Biochemist: The target is the Tir chaperone protein CesT, and these are the two sequences to work from.
Target sequence: MTPFETLIAELSTEMELPLKPDHHQACRLNFGNDLAVQIDLSADADQVLIGSELGAITVGSYRESILKQALRVNGLSRAPRGTLAFSEKNDSLVLFQYFPLATLNGKKLWEFLQLFLEHSKIWKECLESGEVPHLEEDVEEKGSGFFGLTP
Starting binder sequence: RRSRRRRFTREEEEIFDELVDFLERFLEEILEGRGFFDDFDEFFEFFPELAQIFEEKSKGGPYAALLAFAEIAFELFKELRRRQ

A model of the two together, with the target as the first chain:
């Protein structure tokens, strides 16, 4: 098995769900309520990308508010729970995270996914309801770089 | 093809440094509720070029997160202009 196939098999064990990468080196997980996560191997096979589509944003004052909050969350993140991004193609917010493949195992990936899914769910529900997510009150101190970036 | 992660030229590194400085100041202005800089034109001339560089380099780490921040900031800026 490739290292990525091994990682997904380990994740499958941790989650107690049958998981396999497809022929594009991707694995899609569906959690109901339109909450889905995709796990991709990068083209160079050295990075794992985790991604979730959060939803489209209507124009106007809500769009201004939600984009400002996304910048704040990205800049104030205490620990990696994903980075918010804007997809111009889909006019939507997405959540994503890269990890070096060599740093992951199934347990670490599953532990991260639980935080990532909670974050995705909060944003997705807020986009559907027209609310702006509340910022978590754990104040980030500089530990790894600007905007909450981790090299 | 093996060189998908090409090294930045000196000029590209300077553009990245300028973008980081701009985005830090832009974030501060937005979050503190102050006005926006009038002189965004030079930055936004570089944004298409920066997006191309980031596409080549965006396989994780700081480049992907920086591009994500720049994309959100640019979209916010377009929304603020539209509403004026």
């Amino acid at each position: 098995m490739t290292p990525f196939e091994t990682l997904i098999a380990e994740l499958s064990t941790e989650m107690e769900l049958p998981l396999k990468p497809d022929h594009h080196q991707a694995c899609r997980l569906n959690f109901g309520n339109d909450l889905a996560v995709q796990i991709d191997l990068s083209a160079d096979a050295d990075q794992v990308l985790i991604g979730s589509e959060l939803g489209a944003i209507t124009v106007g004052s809500y769009r201004e508010s939600i984009l400002k909050q996304a910048l704040r969350v990205n800049g104030l993140s205490r620990a990696p729970r994903g980075t918010l991004a804007f997809s111009e193609k889909n006019d939507s917010l997405v959540l994503f995270q890269y990890f070096p493949l060599a740093t992951l195992n199934g347990k670490k990936l599953w532990e991260f996914l639980q935080l990532f899914l909670e974050h995705s769910k909060i944003w997705k529900e807020c986009l559907e309801s027209g609310e702006v997510p509340h910022l978590e009150e754990d104040v980030e101190e500089k530990g790894s770089g600007f905007f909450g970036l981790t090299p | 093809r093996r060189s998908r992660r090409r090294r930045f030229t000196r000029e590209e590194e300077e553009i990245f440094d300028e973008l980081v400085d701009f985005l830090e100041r832009f974030l501060e202005e937005i979050l503190e509720g102050r006005g926006f800089f009038d002189d965004f034109d030079e930055f936004f001339e570089f944004f298409p070029e920066l997006a191309q560089i980031f596409e080549e380099k965006s396989k994780g780490g700081p480049y992907a997160a920086l591009l994500a921040f720049a994309e959100i900031a640019f979209e916010l800026f377009k929304e603020l202009r539209r509403r004026q």
Everything said here about structure and binding is what a structure prediction model expects, not something measured, and real binding may differ. Take the first variant: tyrosine in place of Arg4, histidine in place of Gly61 and aspartate in place of Glu79. Good or bad for predicted binding?

Structural biologist: Bad, by a wide margin. In the starting design, the binder's Glu79, on helix 3, hydrogen-bonds to the backbone of the target's Gly60 and lies against Arg63 and Glu64. The model finds no dependable placement for the variant, so its new contacts can't be read. Aspartate keeps the charge but is shorter, which may cost it that reach. The substitutions at 4 and 61 could also contribute. The starting design remains the current lead.

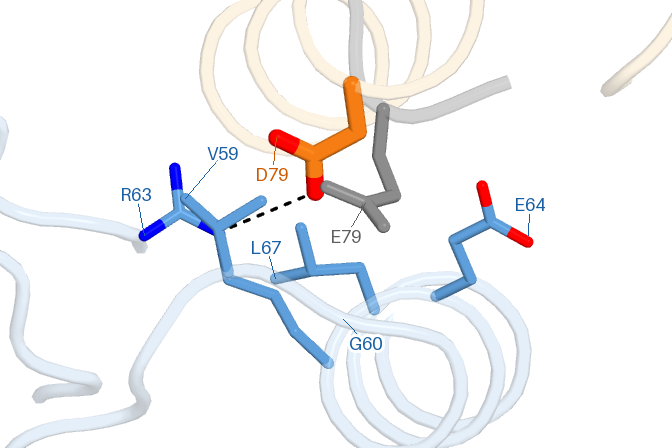
Close-up of aspartate in place of the binder's Glu79, with the old side chain in gray, the new one in orange and target residues including Gly60, Arg63 and Glu64 in blue. The close-ups each come from a single predicted structure, whose polar contacts are dashed; some don't hold up in repeat predictions, and the text doesn't count them.

Biochemist: True or false: the variant with methionine in place of Ile30, asparagine in place of Ala64 and isoleucine in place of Glu79 would outperform the current lead in predicted binding.

Structural biologist: False, it would underperform badly. Ile30 on helix 1 rests against the target's Lys68, and Ala64 on helix 3 sits against Phe96 and Tyr98. Again the variant has no trustworthy pose. Isoleucine at 79 has neither the charge to suit the target's Arg63 nor a polar group for Gly60, a likely handicap, though the three changes can't be separated. The lead is unchanged.

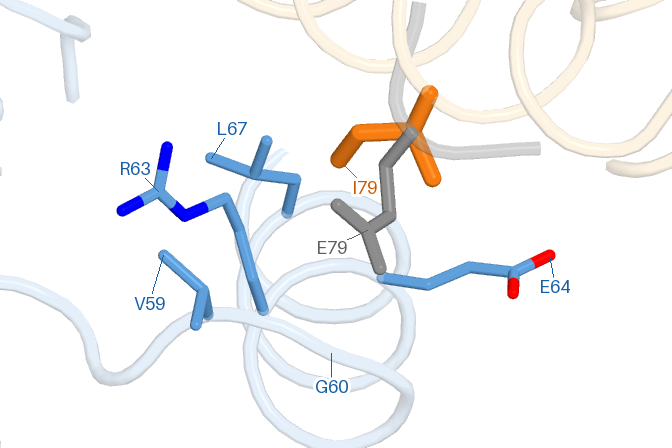
Close-up of isoleucine in place of the binder's Glu79, near the target's Gly60, Arg63 and Glu64.

Biochemist: Now threonine in place of Leu31, valine in place of Phe69 and threonine in place of Glu79. Does this variant lose predicted affinity for the target?

Structural biologist: No, affinity is preserved; the two are about level in the prediction. Yet contacts do go. Leu31 on helix 1 touches the target's Arg72, and Thr31 touches nothing steadily. Phe69 on helix 3 covers Leu71 and Phe147, while Val69 meets Asn74 instead. Thr79 keeps only Glu64. The contacts don't show what makes up for these losses. With no gain, none of the substitutions is carried forward.

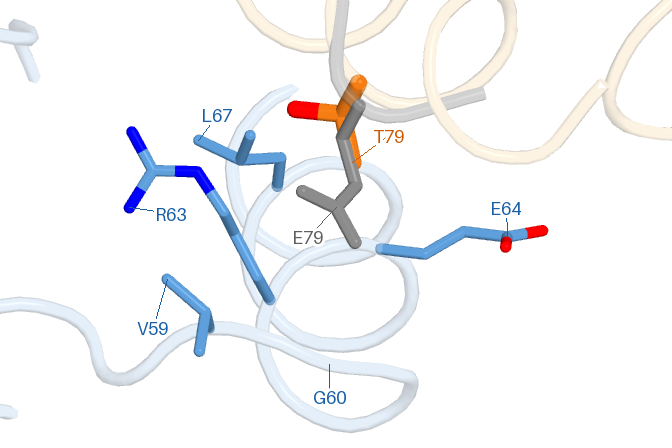
Close-up of threonine in place of the binder's Glu79, with the target's Gly60, Arg63 and Glu64.

Biochemist: Isoleucine in place of Phe69, aspartate in place of Leu80 and glycine in place of Arg83: good or bad for predicted binding?

Structural biologist: Bad, and severely so. Leu80 lies against the target's Glu64, and Arg83 forms a salt bridge with that same residue while also touching Gly60 and Ser61. No reliable pose emerges for the variant. A plausible reason is charge: Asp80 brings a second negative group towards Glu64, while Gly83 removes the positive one. Ile69 may matter too. The starting design still leads.

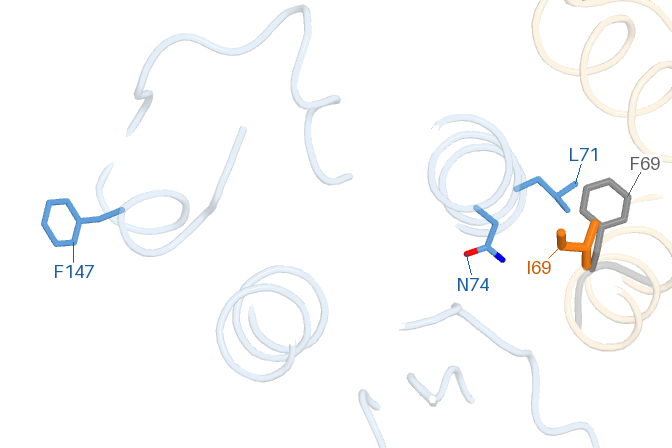
Close-up of isoleucine in place of the binder's Phe69, with the target's Leu71, Asn74 and Phe147.

Biochemist: True or false: glutamate in place of Leu66 with methionine in place of Glu75 would outperform the current lead in predicted binding.

Structural biologist: False, it would underperform by a large margin. Glu75, on helix 3, forms a salt bridge with the target's Arg63 and also touches Leu67 and Phe86. Met75 keeps Phe86 and reaches Glu88, but an uncharged side chain can't replace the salt bridge, which probably hurts. Leu66 has only a glancing contact with Leu149, and Glu66 has none that lasts. The whole binder also shifts, so the blame can't be assigned to one position. The lead stands.

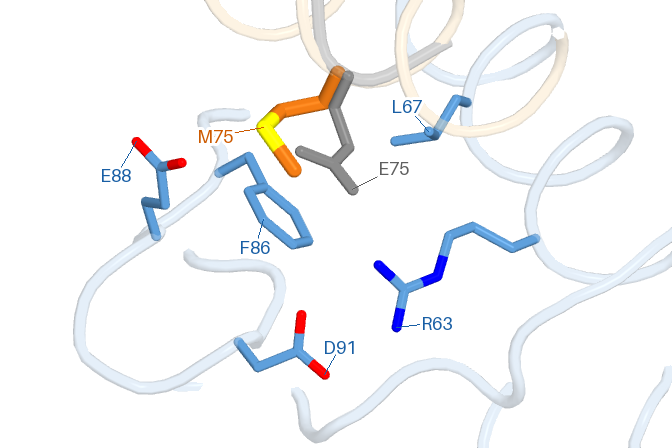
Close-up of methionine in place of the binder's Glu75, with the target's Arg63, Phe86 and Glu88.

Biochemist: Consider tyrosine in place of Ile30, phenylalanine in place of Ser58 and tryptophan in place of Pro62. Does the variant lose predicted affinity?

Structural biologist: Yes, much of it is lost. Ile30 gives up its contact with the target's Lys68, and Tyr30 finds no steady partner. Phe58 only grazes Asn74 and Thr83, and Trp62 settles on nothing. The binder moves, and Leu27 and Leu31 lose their contacts with Leu71 and Arg72. Three bulky aromatic rings may be hard to fit here, though which one matters most is unclear. Nothing is carried forward.

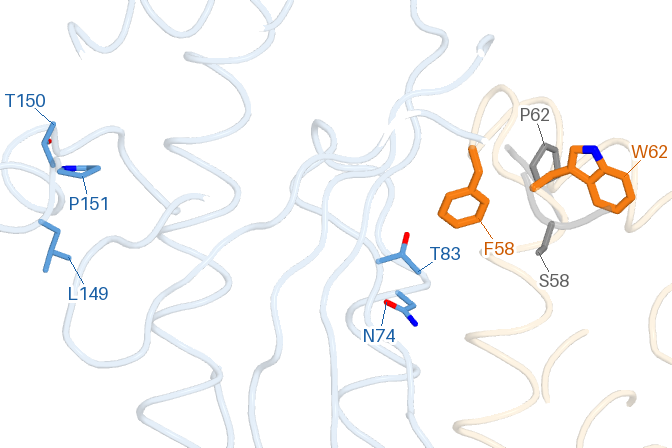
Close-up of tryptophan in place of the binder's Pro62 and phenylalanine in place of Ser58, with the target's Asn74, Thr83, Leu149 and Thr150.

Biochemist: Leucine in place of Ile72 and histidine in place of Glu79: good or bad for predicted binding?

Structural biologist: Neither good nor bad; the prediction places it level with the lead. Ile72 sits on helix 3 among the target's Leu67, Ala70, Leu71, Leu84 and Ala85. Leu72 keeps most of that set and adds Phe86, as one might expect from a greasy side chain of equal size. His79 still touches Arg63 and Glu64 but loses the hydrogen bond to Gly60. The starting design stays in front.

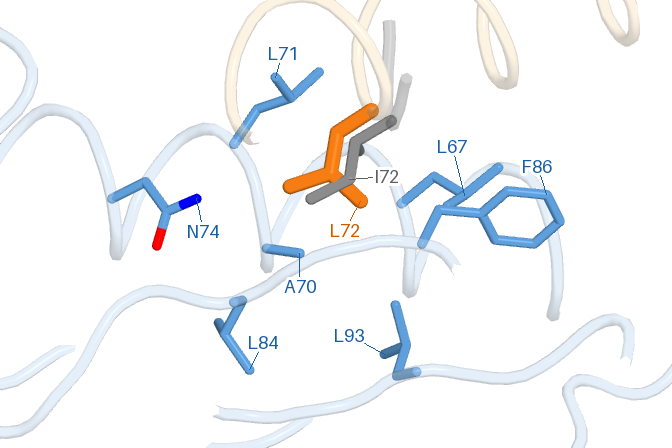
Close-up of leucine in place of the binder's Ile72, with the target's Leu67, Leu71, Leu84 and Phe86.

Biochemist: True or false: lysine in place of Pro62 with asparagine in place of Phe69 would outperform the current lead in predicted binding.

Structural biologist: True, it would outperform it. Phe69 covers the target's Leu71 and Phe147. Asn69 keeps Leu71, gives up Phe147, and gains both contact and a hydrogen bond with Asn74. Matching a polar side chain to a polar neighbor probably helps. Lys62 makes no steady contact, so its share is unknown. Both substitutions are carried forward in the new lead.

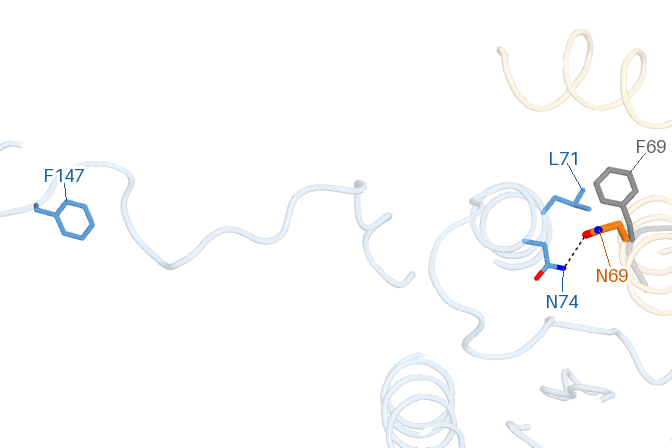
Close-up of asparagine in place of the binder's Phe69, with the target's Leu71, Asn74 and Phe147.

Biochemist: On that lead, try glutamate in place of Lys59 and alanine in place of Ile72. Does the variant lose predicted affinity?

Structural biologist: Yes, a great deal. Ile72 fills the greasy patch around the target's Leu67, Leu71 and Leu84. Ala72 touches only Ala85 and Phe96, and the binder adopts a different pose. Alanine is probably too small to fill that patch. Residue 59, in a loop, has no steady contact before or after, though its charge is reversed, so it can't be ruled out. The lead keeps Lys59 and Ile72.

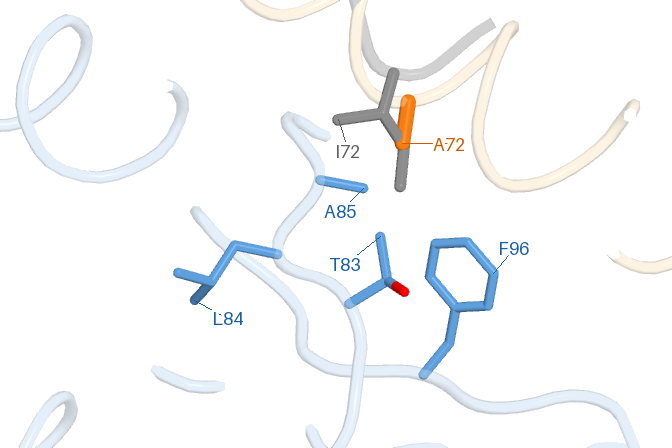
Close-up of alanine in place of the binder's Ile72, the old binder laid onto the new pose, with the target's Leu84, Ala85 and Phe96.

Biochemist: Glycine in place of Ala73 and aspartate in place of Glu75: good or bad for predicted binding?

Structural biologist: Bad, with a large drop. Glu75 holds its salt bridge with the target's Arg63 and touches Phe86; Ala73 merely brushes Leu71. The variant yields no pose worth interpreting. Asp75 retains the negative charge on a shorter side chain, so it may not reach as well. Gly73 could also loosen the helix, and the two effects aren't separated. The lead is unchanged.

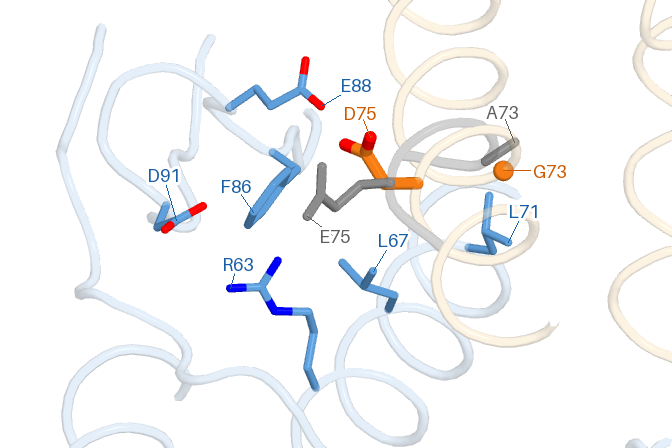
Close-up of aspartate in place of the binder's Glu75 and glycine in place of Ala73, with the target's Arg63, Leu71 and Phe86.

Biochemist: True or false: the variant with serine in place of each of Arg4, Arg5 and Val20 would outperform the current lead in predicted binding.

Structural biologist: True, it would outperform it. None of the three original residues has a steady contact. Ser4 now hydrogen-bonds to the target's Asp44, and the neighboring Arg6, itself unchanged, forms a salt bridge with Asp44. These polar contacts may contribute, while Ser5 and Ser20 touch nothing steadily. Ala64 loses Phe96. All three serines join the lead, without proof that each one helps.

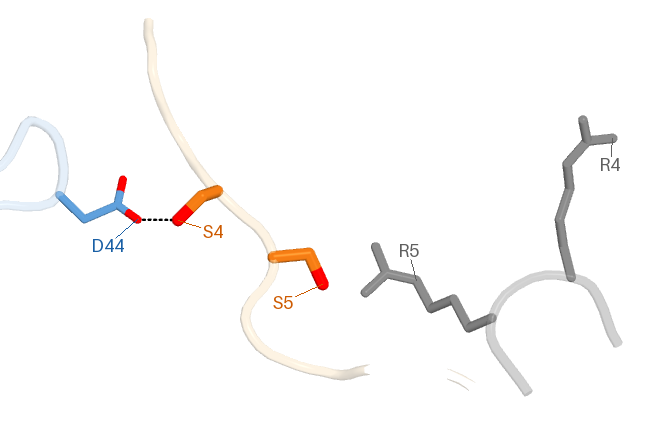
Close-up of serine in place of the binder's Arg4 and Arg5, the old binder laid onto the new pose, with the target's Asp44.

Biochemist: Next, phenylalanine in place of Leu31 and valine in place of Arg83. Does the variant lose predicted affinity?

Structural biologist: Yes, heavily. Leu31 touches the target's Arg72, and Arg83 is in a salt bridge with Glu64. The model can't place this variant with any assurance. Val83 has no charge to pair with Glu64, which is a likely cost, while the larger Phe31 may crowd its surroundings. The pair can't be untangled, and neither substitution is kept.

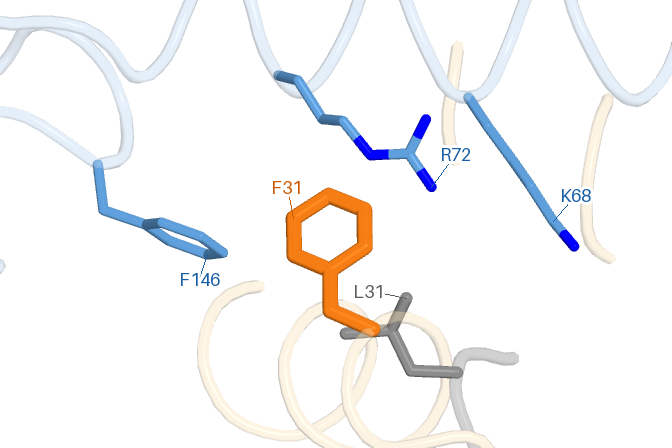
Close-up of phenylalanine in place of the binder's Leu31, with the target's Lys68, Arg72 and Phe146.

Biochemist: Arginine in place of Glu24, aspartate in place of Glu28 and arginine in place of Lys59: good or bad for predicted binding?

Structural biologist: Neither; it is predicted to match the lead. Residues 24 and 28, on helix 1, have no steady target contact before or after. Arg59 grazes the target's Tyr98 just as Lys59 does, and both carry a positive charge. With so little altered at the interface, a tie is unsurprising. The lead continues without these substitutions.

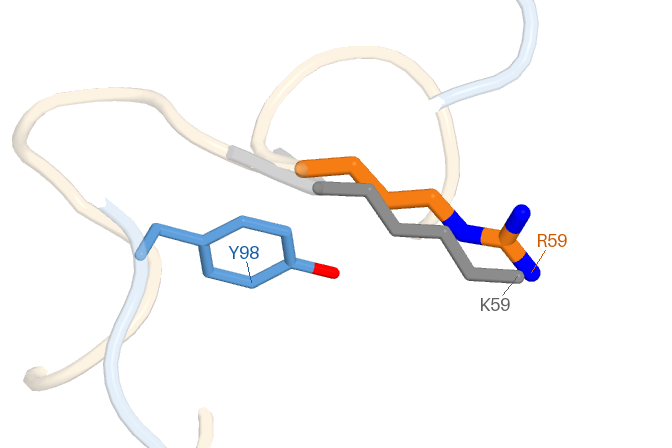
Close-up of arginine in place of the binder's Lys59, with the target's Tyr98.

Biochemist: True or false: methionine in place of Leu27, lysine in place of Ile72 and isoleucine in place of Leu80 would together outperform the current lead in predicted binding.

Structural biologist: False, the variant would fall far behind. Ile72 is surrounded by the target's Leu67, Ala70, Leu71, Leu84 and Ala85. Putting a charged lysine there is probably unfavorable. Leu27 brushes Leu71 and Arg72, and Leu80 touches Glu64, so those changes might add to the damage. No firm pose exists to settle the matter. The lead holds.

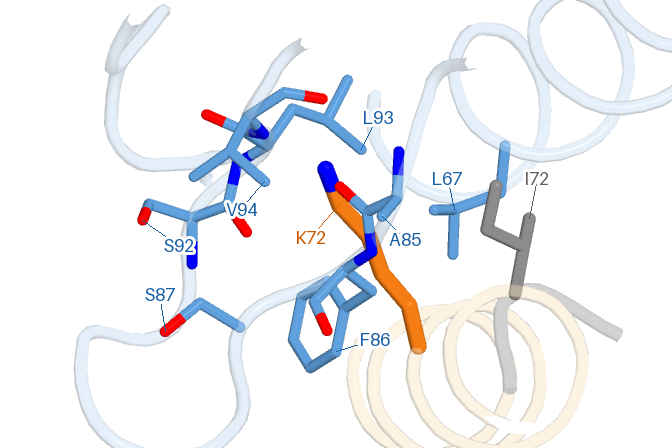
Close-up of lysine in place of the binder's Ile72, the variant laid onto the earlier design's pose, with the target's Leu67, Ala85 and Phe86.

Biochemist: Suppose arginine replaces Glu75 and isoleucine replaces Leu76. Does the variant lose predicted affinity?

Structural biologist: Yes, affinity is clearly lost. Glu75 pairs with the target's Arg63. Arg75 instead forms a salt bridge with Glu88 and touches Leu67 and Phe86, but it also places positive charge near Arg63, a probable penalty. Ile76 keeps Leu67 and Lys68 but loses Glu64. Elsewhere, Ile72 loses Ala70 and Leu84, so the decline isn't pinned to one residue. The lead retains Glu75 and Leu76.

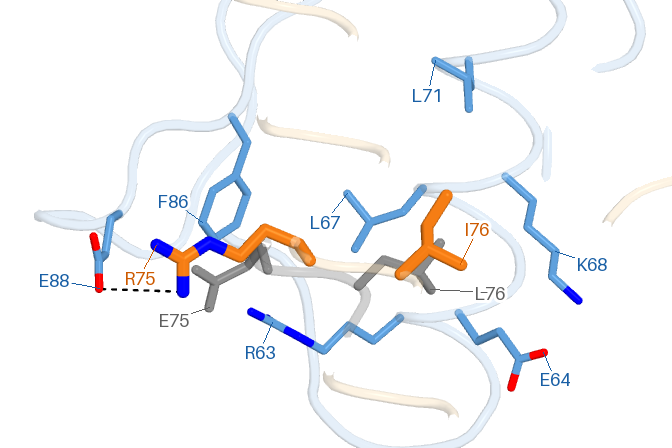
Close-up of arginine in place of the binder's Glu75 and isoleucine in place of Leu76, with the target's Arg63, Glu64, Leu67 and Glu88.

Biochemist: Leucine in place of Glu71 and phenylalanine in place of Ala73: good or bad for predicted binding?

Structural biologist: Bad, by a large margin. Glu71 only skims the target's Phe86, and Leu71 loses even that. Phe73 makes fuller contact with the target's Leu71 than Ala73 does, yet the variant still falls well short. The added bulk at 73 may strain the fit, but the contacts don't prove it. Neither change is carried forward.

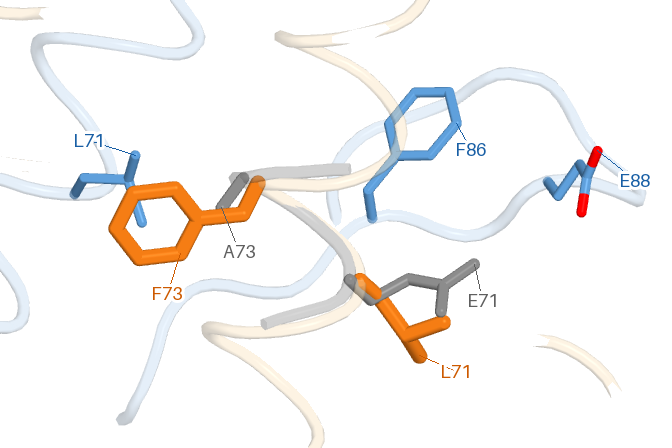
Close-up of phenylalanine in place of the binder's Ala73 and leucine in place of Glu71, with the target's Leu71, Phe86 and Glu88.

Biochemist: True or false: leucine in place of Phe16 with arginine in place of Glu71 would outperform the current lead in predicted binding.

Structural biologist: True, it would outperform it. Arg71 lies against the target's Phe86 and forms a salt bridge with Glu88, where Glu71 offered a like charge. That reversal is the likeliest benefit. Residue 16 has no steady contact in either form, so its role is open. Lys59 and Ala64 gain contacts with Tyr98 and Phe96, while Arg6 loses Asp44. Both substitutions enter the lead.

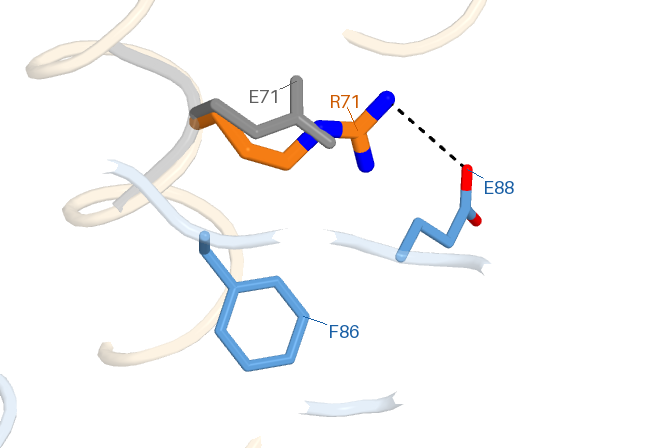
Close-up of arginine in place of the binder's Glu71, with the target's Phe86 and Glu88.

Biochemist: Now proline in place of Gly61 and valine in place of Glu79. Does the variant lose predicted affinity?

Structural biologist: Yes, there is a plain loss. Pro61 gains contact with the target's Gln47 and Tyr98, but Val79 gives up the hydrogen bond to Gly60 and the salt bridge with Arg63. Losing those polar links probably outweighs the new contacts. Lys59 and Arg83 lose contacts as well. The lead keeps Gly61 and Glu79.

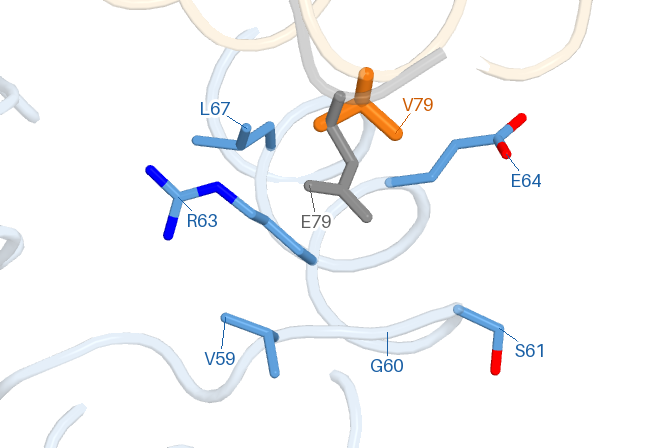
Close-up of valine in place of the binder's Glu79, with the target's Gly60, Arg63 and Glu64.

Biochemist: Which design finishes as the overall best, then?

Structural biologist: The one carrying Ser4, Ser5, Leu16, Ser20, Lys62, Asn69 and Arg71. It is predicted to bind far better than the starting design, with a confident interface.
Final binder sequence: RRSSSRRFTREEEEILDELSDFLERFLEEILEGRGFFDDFDEFFEFFPELAQIFEEKSKGGKYAALLANARIAFELFKELRRRQ

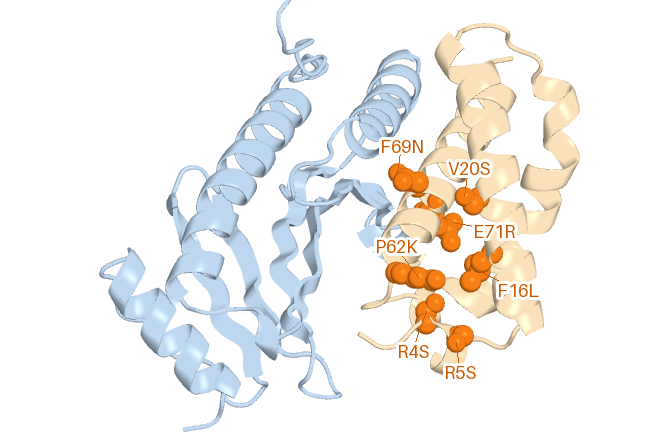
The whole final complex, with the target in pale blue, the binder in pale orange and the side chains that differ from the start as orange spheres.

Biochemist: What does this target want from a binder?

Structural biologist: The predictions favor a helix 3 that combines a greasy center with well-placed charges. Position 72 needs a mid-sized greasy side chain for the target's Leu67, Leu71 and Leu84: isoleucine serves, leucine ties, and the variants with alanine or lysine fall far behind. Small Ala68 fits against Ala85 and Phe96.

Biochemist: And the charges?

Structural biologist: They should answer the target's own. Glu75 faces Arg63, and every variant replacing it does worse, always alongside another change. Arg71 suits Glu88, and Arg83 suits Glu64. At 79, glutamate serves Gly60 and Arg63 best on contacts, though threonine and histidine appear in variants that tie. Asparagine at 69 suits Asn74.

Biochemist: What should a designer avoid?

Structural biologist: Avoid burying charge at 72, losing the positive charge at 83, or putting a negative one at 80, beside Glu64. Be wary of bulk at 73 and of large aromatics at 30, 58 and 62. On helix 1, Leu27 and Leu31 add greasy contact with Leu71, Lys68 and Arg72, although Thr31 occurs in a tie. Most of these lessons come from substitutions made together, so they are leads to test singly, not settled rules.